Biochemist: The target is an AHH domain-containing protein.

Target sequence: MAKVESKSGGKPLQKHHYATNKSKTYTHQLENVTKKYGLELDDTWNKELLPHQGRHPNAYHEYVLDRINEYDAIARGNKEIFLELFEGLKSEVRENPDMLYKEYWLKKK

Starting nanobody, numbered sequentially along the chain: QLQLVESGGGLVQAGGSMRLSCAASRNIDLYSVGWHRQAPGKQRELVAKIMGDYTYYADSVKGRFTISRDNTKNTVYLQMNSLKVEDTAVYYCAARGGNSGSYYWGQGTQVTVSS

This is the structural model for those sequences.
């Protein structure tokens, strides 16, 4: 098996961290919330194989941080509720993969 | 299902203050409720929002605008201080449930800031 096949949009299927663990700007802010729930960004709750490639824009990371802060305001320390809400964010990204790229955010704003 | 009614808009001189109200038709405790604005020829932009104790403000309004809520009245307020001509827009109230991507929108209220 020598071929690499893309599954969607011509992009390779690669592991995606929904909440980034590789940003000097955003990772600490994300961890300030997720660690209250005993959640590590490199764990399976936060990762999925998706068709995507390259770095993602700051607007995407800001969006995720905003949604996580909202989930924290609802869940108030309840891990199961937080994770259930986070599945909503994951579904949103799966349904709108363009969110991972700069052009989506330029048109939206 | 959820209805949002804005009020409090009008004409104000630059440097002045104004308070907008957004009355909801039902309990909004589990909604993210915010104010968006749209100036002529521009795209609608989020100005401020509140959910529980979490608040967010756009950079252009930080320190000048304050969002708050009164849960007993199902109402969200936007206090706008130090108004600038650039704040002139139609201001819309919008609400989103915690795990929803969709918004309910009000009809909007005009804010006009004169120099």

Structural biologist: All structures and outcomes here come from comparing computed predictions, not from measurements.

Biochemist: Is the target predicted to be bound less tightly after K49->N in the binder's CDR2?

Structural biologist: Yes, far less tightly. K49 forms salt bridges with D66 and E70 on a target helix. Asparagine is shorter and uncharged, which probably explains why this candidate cannot be placed reliably on the target.

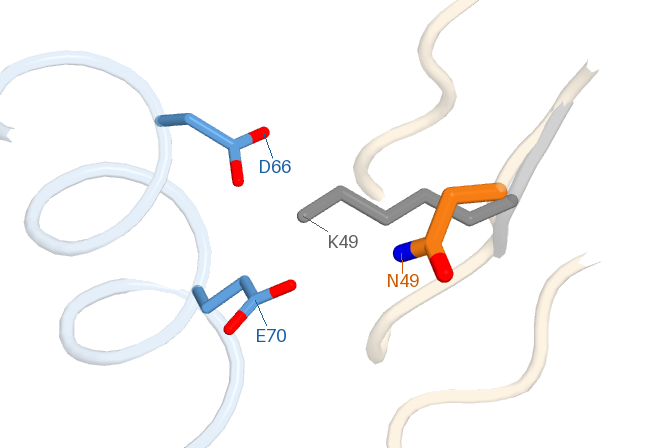
K49->N is laid onto the earlier pose, with the old side chain gray, the new one orange, and target D66 and E70 blue. Each close-up shows one of several predicted models, with close polar atoms joined by dashes; only those that persist from model to model count as bonds in the text.

Biochemist: Is G52->P a gain or a loss for predicted binding?

Structural biologist: Seemingly a loss. This CDR2 glycine has no steady target contact, so contacts don't explain why the pose becomes uncertain. Proline may restrict a backbone shape the loop needs.

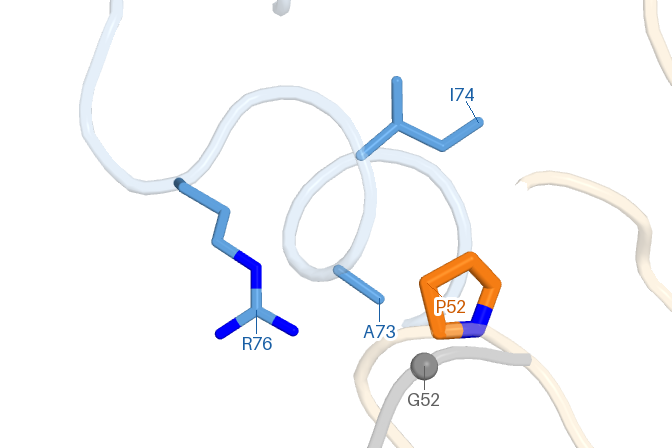
G52->P is overlaid on the earlier pose beside target A73, I74 and R76.

Biochemist: Could S32->N give the binder a tighter modelled hold?

Structural biologist: No, a far looser one is predicted. S32 in CDR1 hydrogen-bonds to target E70. Asparagine can also donate hydrogen bonds, yet no dependable pose emerges, so its larger polar group may fit poorly here.

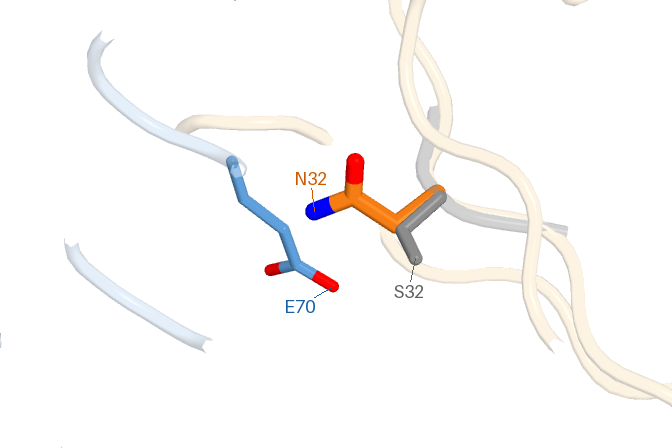
S32->N is shown on the earlier pose with target E70.

Biochemist: Should we expect weaker binding after R96->E?

Structural biologist: Yes, much weaker in the prediction. R96 in CDR3 forms a salt bridge with target E70 and lies against target R67 despite their shared charge. Glutamate might suit R67, but it would repel E70, and the binder's placement becomes doubtful.

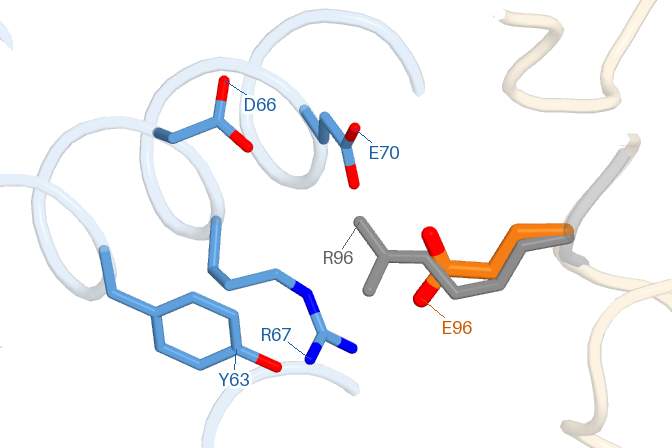
R96->E is laid onto the earlier pose near target Y63, D66, R67 and E70.

Biochemist: Would you call N99->Q a gain or a loss?

Structural biologist: A predicted loss. N99 in CDR3 rests against target L85. Glutamine keeps the amide but carries it one carbon farther out, perhaps too far for this spot, and the pose is no longer trustworthy.

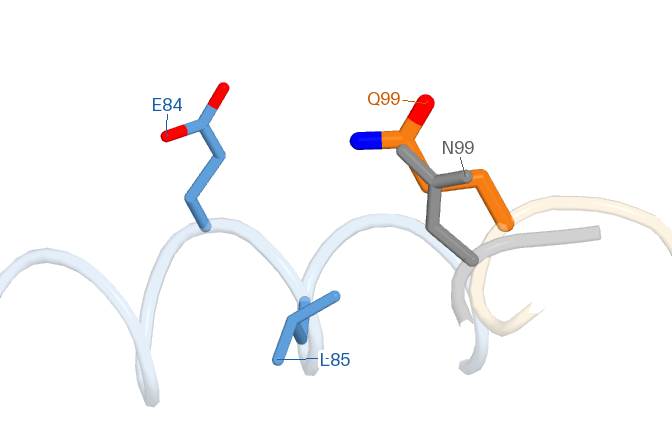
N99->Q appears with target E84 and L85.

Biochemist: Could S32->V tighten the modelled hold?

Structural biologist: Yes, a far tighter hold is predicted, and this becomes the running best. Valine trades the hydrogen bond to target E70 for packing against it. Binder M51 shifts from target E70 to A73, and binder R96 stops packing against target R67. Binder N99 gains a hydrogen bond and packing with target Y71. A small branched side chain may seat all three loops better.

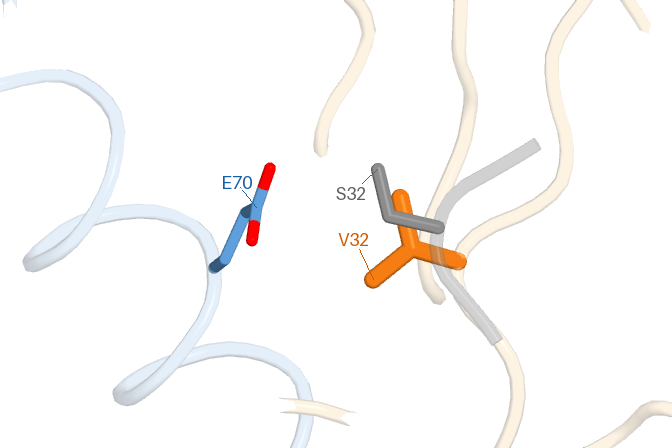
S32->V is shown beside target E70.

Biochemist: With V32 carried forward, is the target expected to be bound less tightly after R96->L?

Structural biologist: Yes, far less tightly, by prediction. Leucine removes the like charge near target R67, but also the salt bridge to target E70, and no reliable pose remains. The bridge seems to outweigh the repulsion.

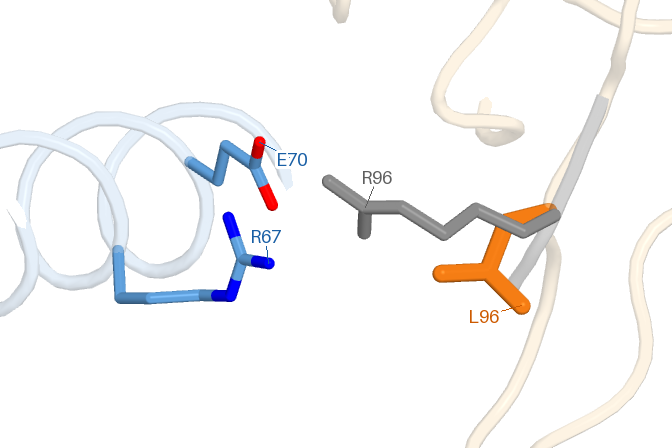
R96->L is overlaid on the earlier pose with target R67 and E70.

Biochemist: In your view, does K49->Y help or hurt?

Structural biologist: It seems to hurt predicted binding badly. Tyrosine offers a ring and a hydroxyl, but no charge to replace lysine's pairing with target D66 and E70. That may be why the docking is uncertain.

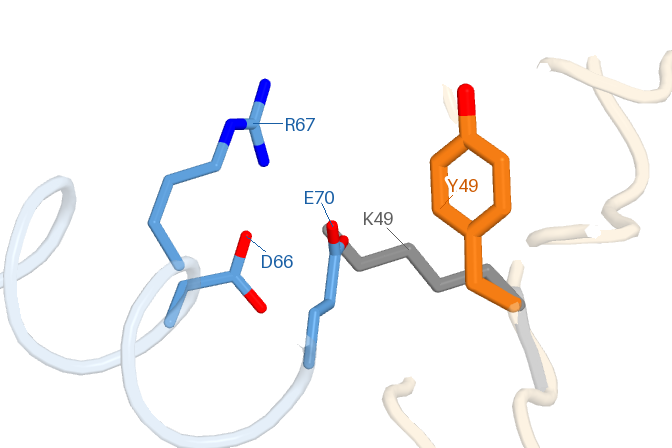
K49->Y is set on the earlier pose near target D66, R67 and E70.

Biochemist: Could Y54->S give a firmer predicted grip?

Structural biologist: No, the computed grip is much looser. Y54 in CDR2 hydrogen-bonds to target D66 and lies across target D66, N69 and E70. Serine keeps a hydroxyl but lacks the ring's reach and surface, and the candidate finds no convincing placement.

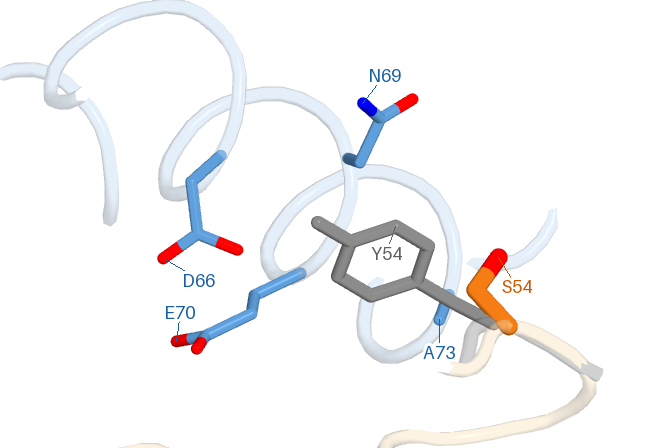
Y54->S is laid onto the earlier pose by target D66, N69, E70 and A73.

Biochemist: Will modelled binding be weaker after K49->H?

Structural biologist: Yes, it is predicted to be far weaker, with an unreliable pose. Histidine is shorter than lysine and mostly uncharged at neutral pH, so it probably cannot bridge target D66 and E70. Asparagine and tyrosine fit the same reading.

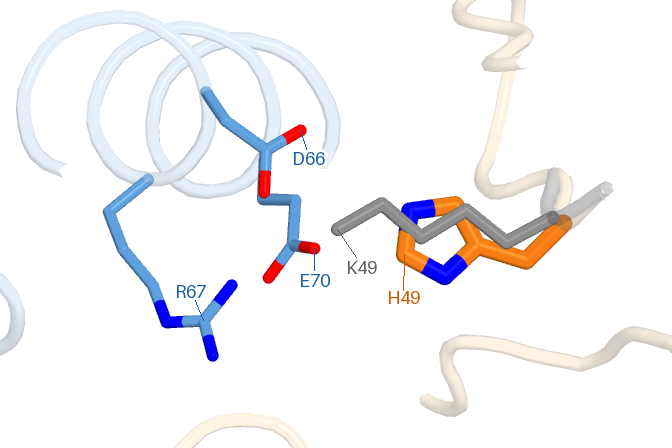
K49->H is shown on the earlier pose with target D66, R67 and E70.

Biochemist: Does M51->I come out as a gain or a loss?

Structural biologist: A gain in predicted binding, so it joins V32 in the running best. M51 in CDR2 touches target A73 and I74. Isoleucine keeps both and adds target E70. Its branched, less flexible side chain may fit this partly nonpolar helix surface more snugly.

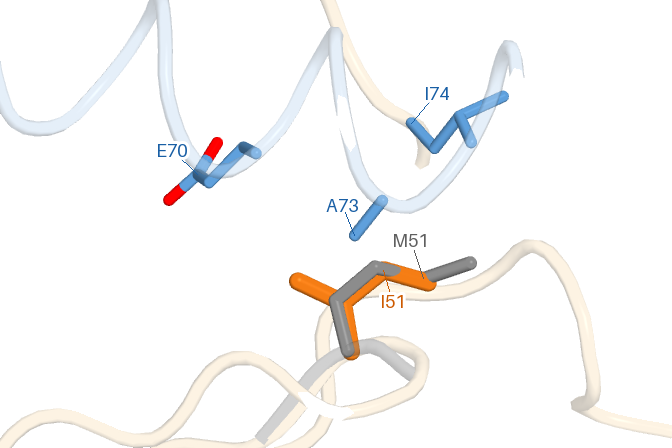
M51->I appears with target E70, A73 and I74.

Biochemist: Could Y56->E strengthen the expected hold?

Structural biologist: No, the predicted hold is far looser. Y56 in CDR2 only grazes target D66, yet with glutamate the whole pose is in doubt. A negative charge beside D66 may be repelled, or the ring may have been supporting its own loop.

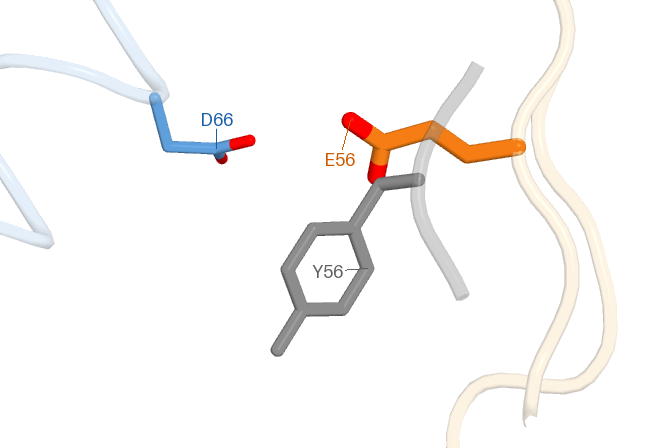
Y56->E is shown near target D66.

Biochemist: Is the target held less tightly in the prediction after Y54->V?

Structural biologist: Yes, the modelled loss is large, and the placement is uncertain. Valine is hydrophobic, but it cannot hydrogen-bond to target D66 and is probably too short to cover D66, N69 and E70 as tyrosine does.

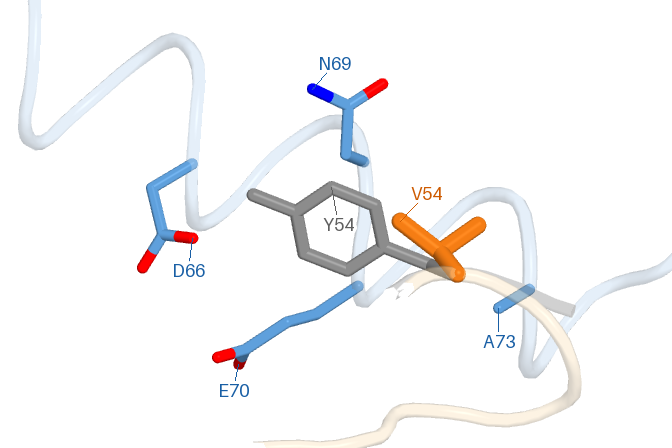
Y54->V is overlaid on the earlier pose near target D66, N69, E70 and A73.

Biochemist: And is Y54->T a gain or a loss?

Structural biologist: Seemingly a large loss for predicted binding, again without a dependable pose. Threonine combines branching with a hydroxyl, but that hydroxyl sits near the backbone, presumably out of reach of target D66.

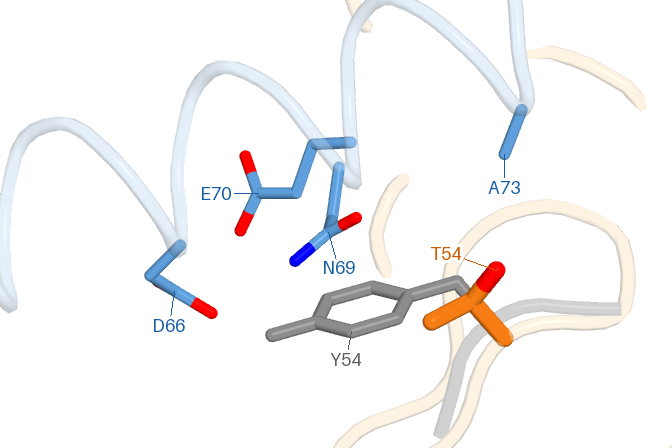
Y54->T is set on the earlier pose with target D66, N69, E70 and A73.

Biochemist: Could L30->N give a tighter computed hold?

Structural biologist: No, the predicted hold stays similar, and the running best keeps leucine. L30 in CDR1 just brushes target I74, whereas asparagine hydrogen-bonds to R76 in a target loop. That bond may be worth little more than the ones both partners could make with water.

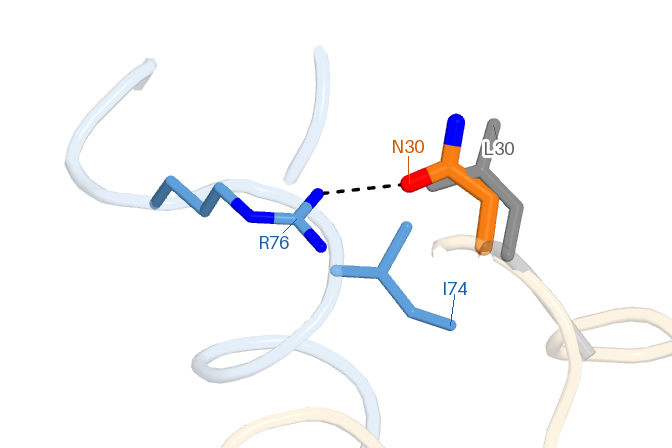
L30->N appears beside target I74 and R76.

Biochemist: Will predicted binding loosen after R96->S?

Structural biologist: Yes, it is computed to loosen greatly. Serine is small and neutral, so it cannot replace the salt bridge to target E70, and the pose is unreliable. As with glutamate and leucine, removing the positive charge near target R67 apparently doesn't compensate.

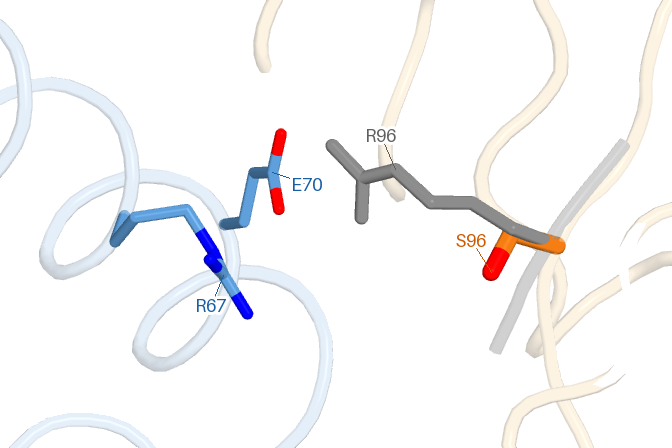
R96->S is laid onto the earlier pose by target R67 and E70.

Biochemist: Would you judge Y54->F a gain or a loss?

Structural biologist: A large predicted loss. The ring still lies against target D66, N69 and E70, but the hydrogen bond to D66 is gone. Binder N99 also loses its hydrogen bond and packing with target Y71, and its hydrogen bond to the backbone of target L85. With the smaller replacements, this suggests that position 54 needs a hydroxyl held out at a ring's length.

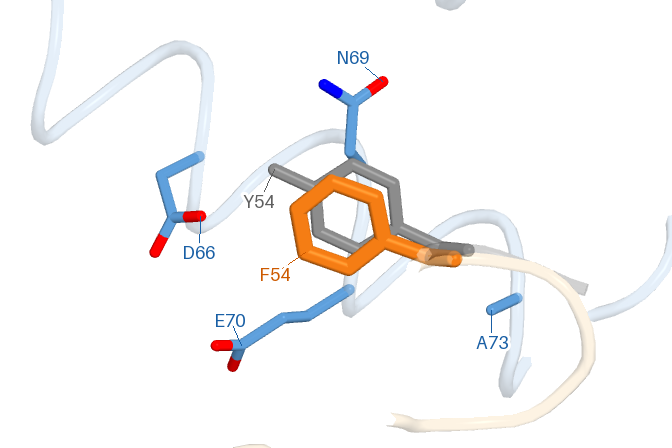
Y54->F is shown with target D66, N69, E70 and A73.

Biochemist: Could G98->V tighten the modelled grip?

Structural biologist: Yes, a tighter grip is predicted, and the mutation enters the running best. G98 in CDR3 makes a backbone hydrogen bond to target R67. Valine instead nestles against target Y71 and I74, and binder L30 now settles against I74 too. Covering this hydrophobic patch probably more than repays the lost bond.

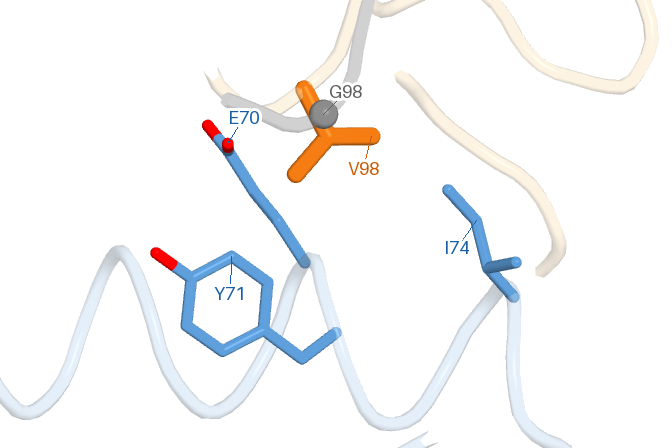
G98->V appears near target E70, Y71 and I74.

Biochemist: Is the target expected to be bound less tightly after V98->I?

Structural biologist: No, about equally tightly in the prediction, so valine stays. Isoleucine keeps the contact with target Y71 but exchanges target I74 for E70. The extra carbon seems to shift the packing without improving it.

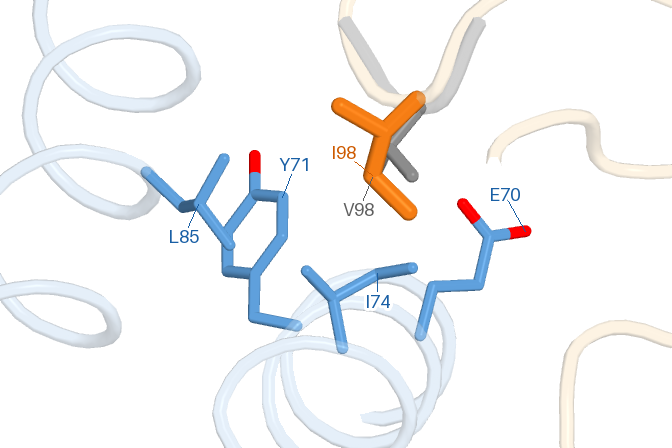
V98->I is shown with target E70, Y71, I74 and L85.

Biochemist: Which candidate is best overall?

Structural biologist: The one carrying S32->V + M51->I + G98->V. It is predicted to bind far better than the start, and its interface is modelled with confidence.

Its sequence: QLQLVESGGGLVQAGGSMRLSCAASRNIDLYVVGWHRQAPGKQRELVAKIIGDYTYYADSVKGRFTISRDNTKNTVYLQMNSLKVEDTAVYYCAARGVNSGSYYWGQGTQVTVSS

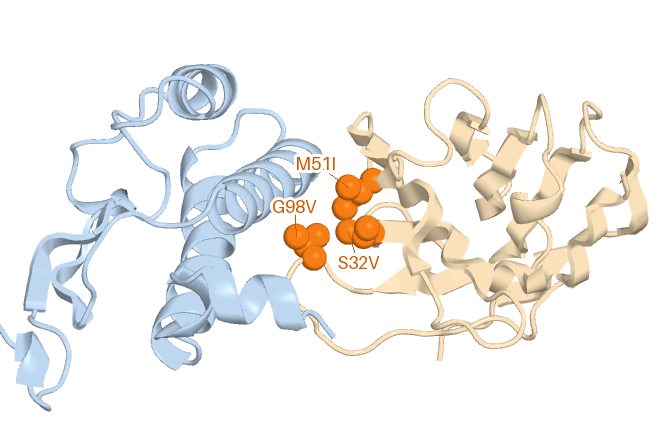
The whole final complex shows the target in pale blue and the binder in pale orange, with side chains that differ from the start as orange spheres.

Biochemist: What does this target want from a binder?

Structural biologist: The predictions favor long, positive side chains facing its acidic helix: binder K49 for target D66 and E70, and binder R96 for E70, even with target R67 close by. They also favor tyrosine at binder position 54, its ring against the helix and its hydroxyl bonded to target D66.

Around these, they favor compact, branched hydrophobic residues: binder V32 against target E70, binder I51 against target E70, A73 and I74, and binder V98 against target Y71 and I74, with isoleucine about as good at 98. Binder N99 extends the interface through hydrogen bonds to target Y71 and the backbone of target L85, while binder position 30 accepts leucine or asparagine.

In the binder, the predictions argue against removing the positive charge at 49 or 96, or either the ring or the hydroxyl at 54. They also disfavor asparagine at 32, proline at 52, glutamate at 56 and glutamine at 99.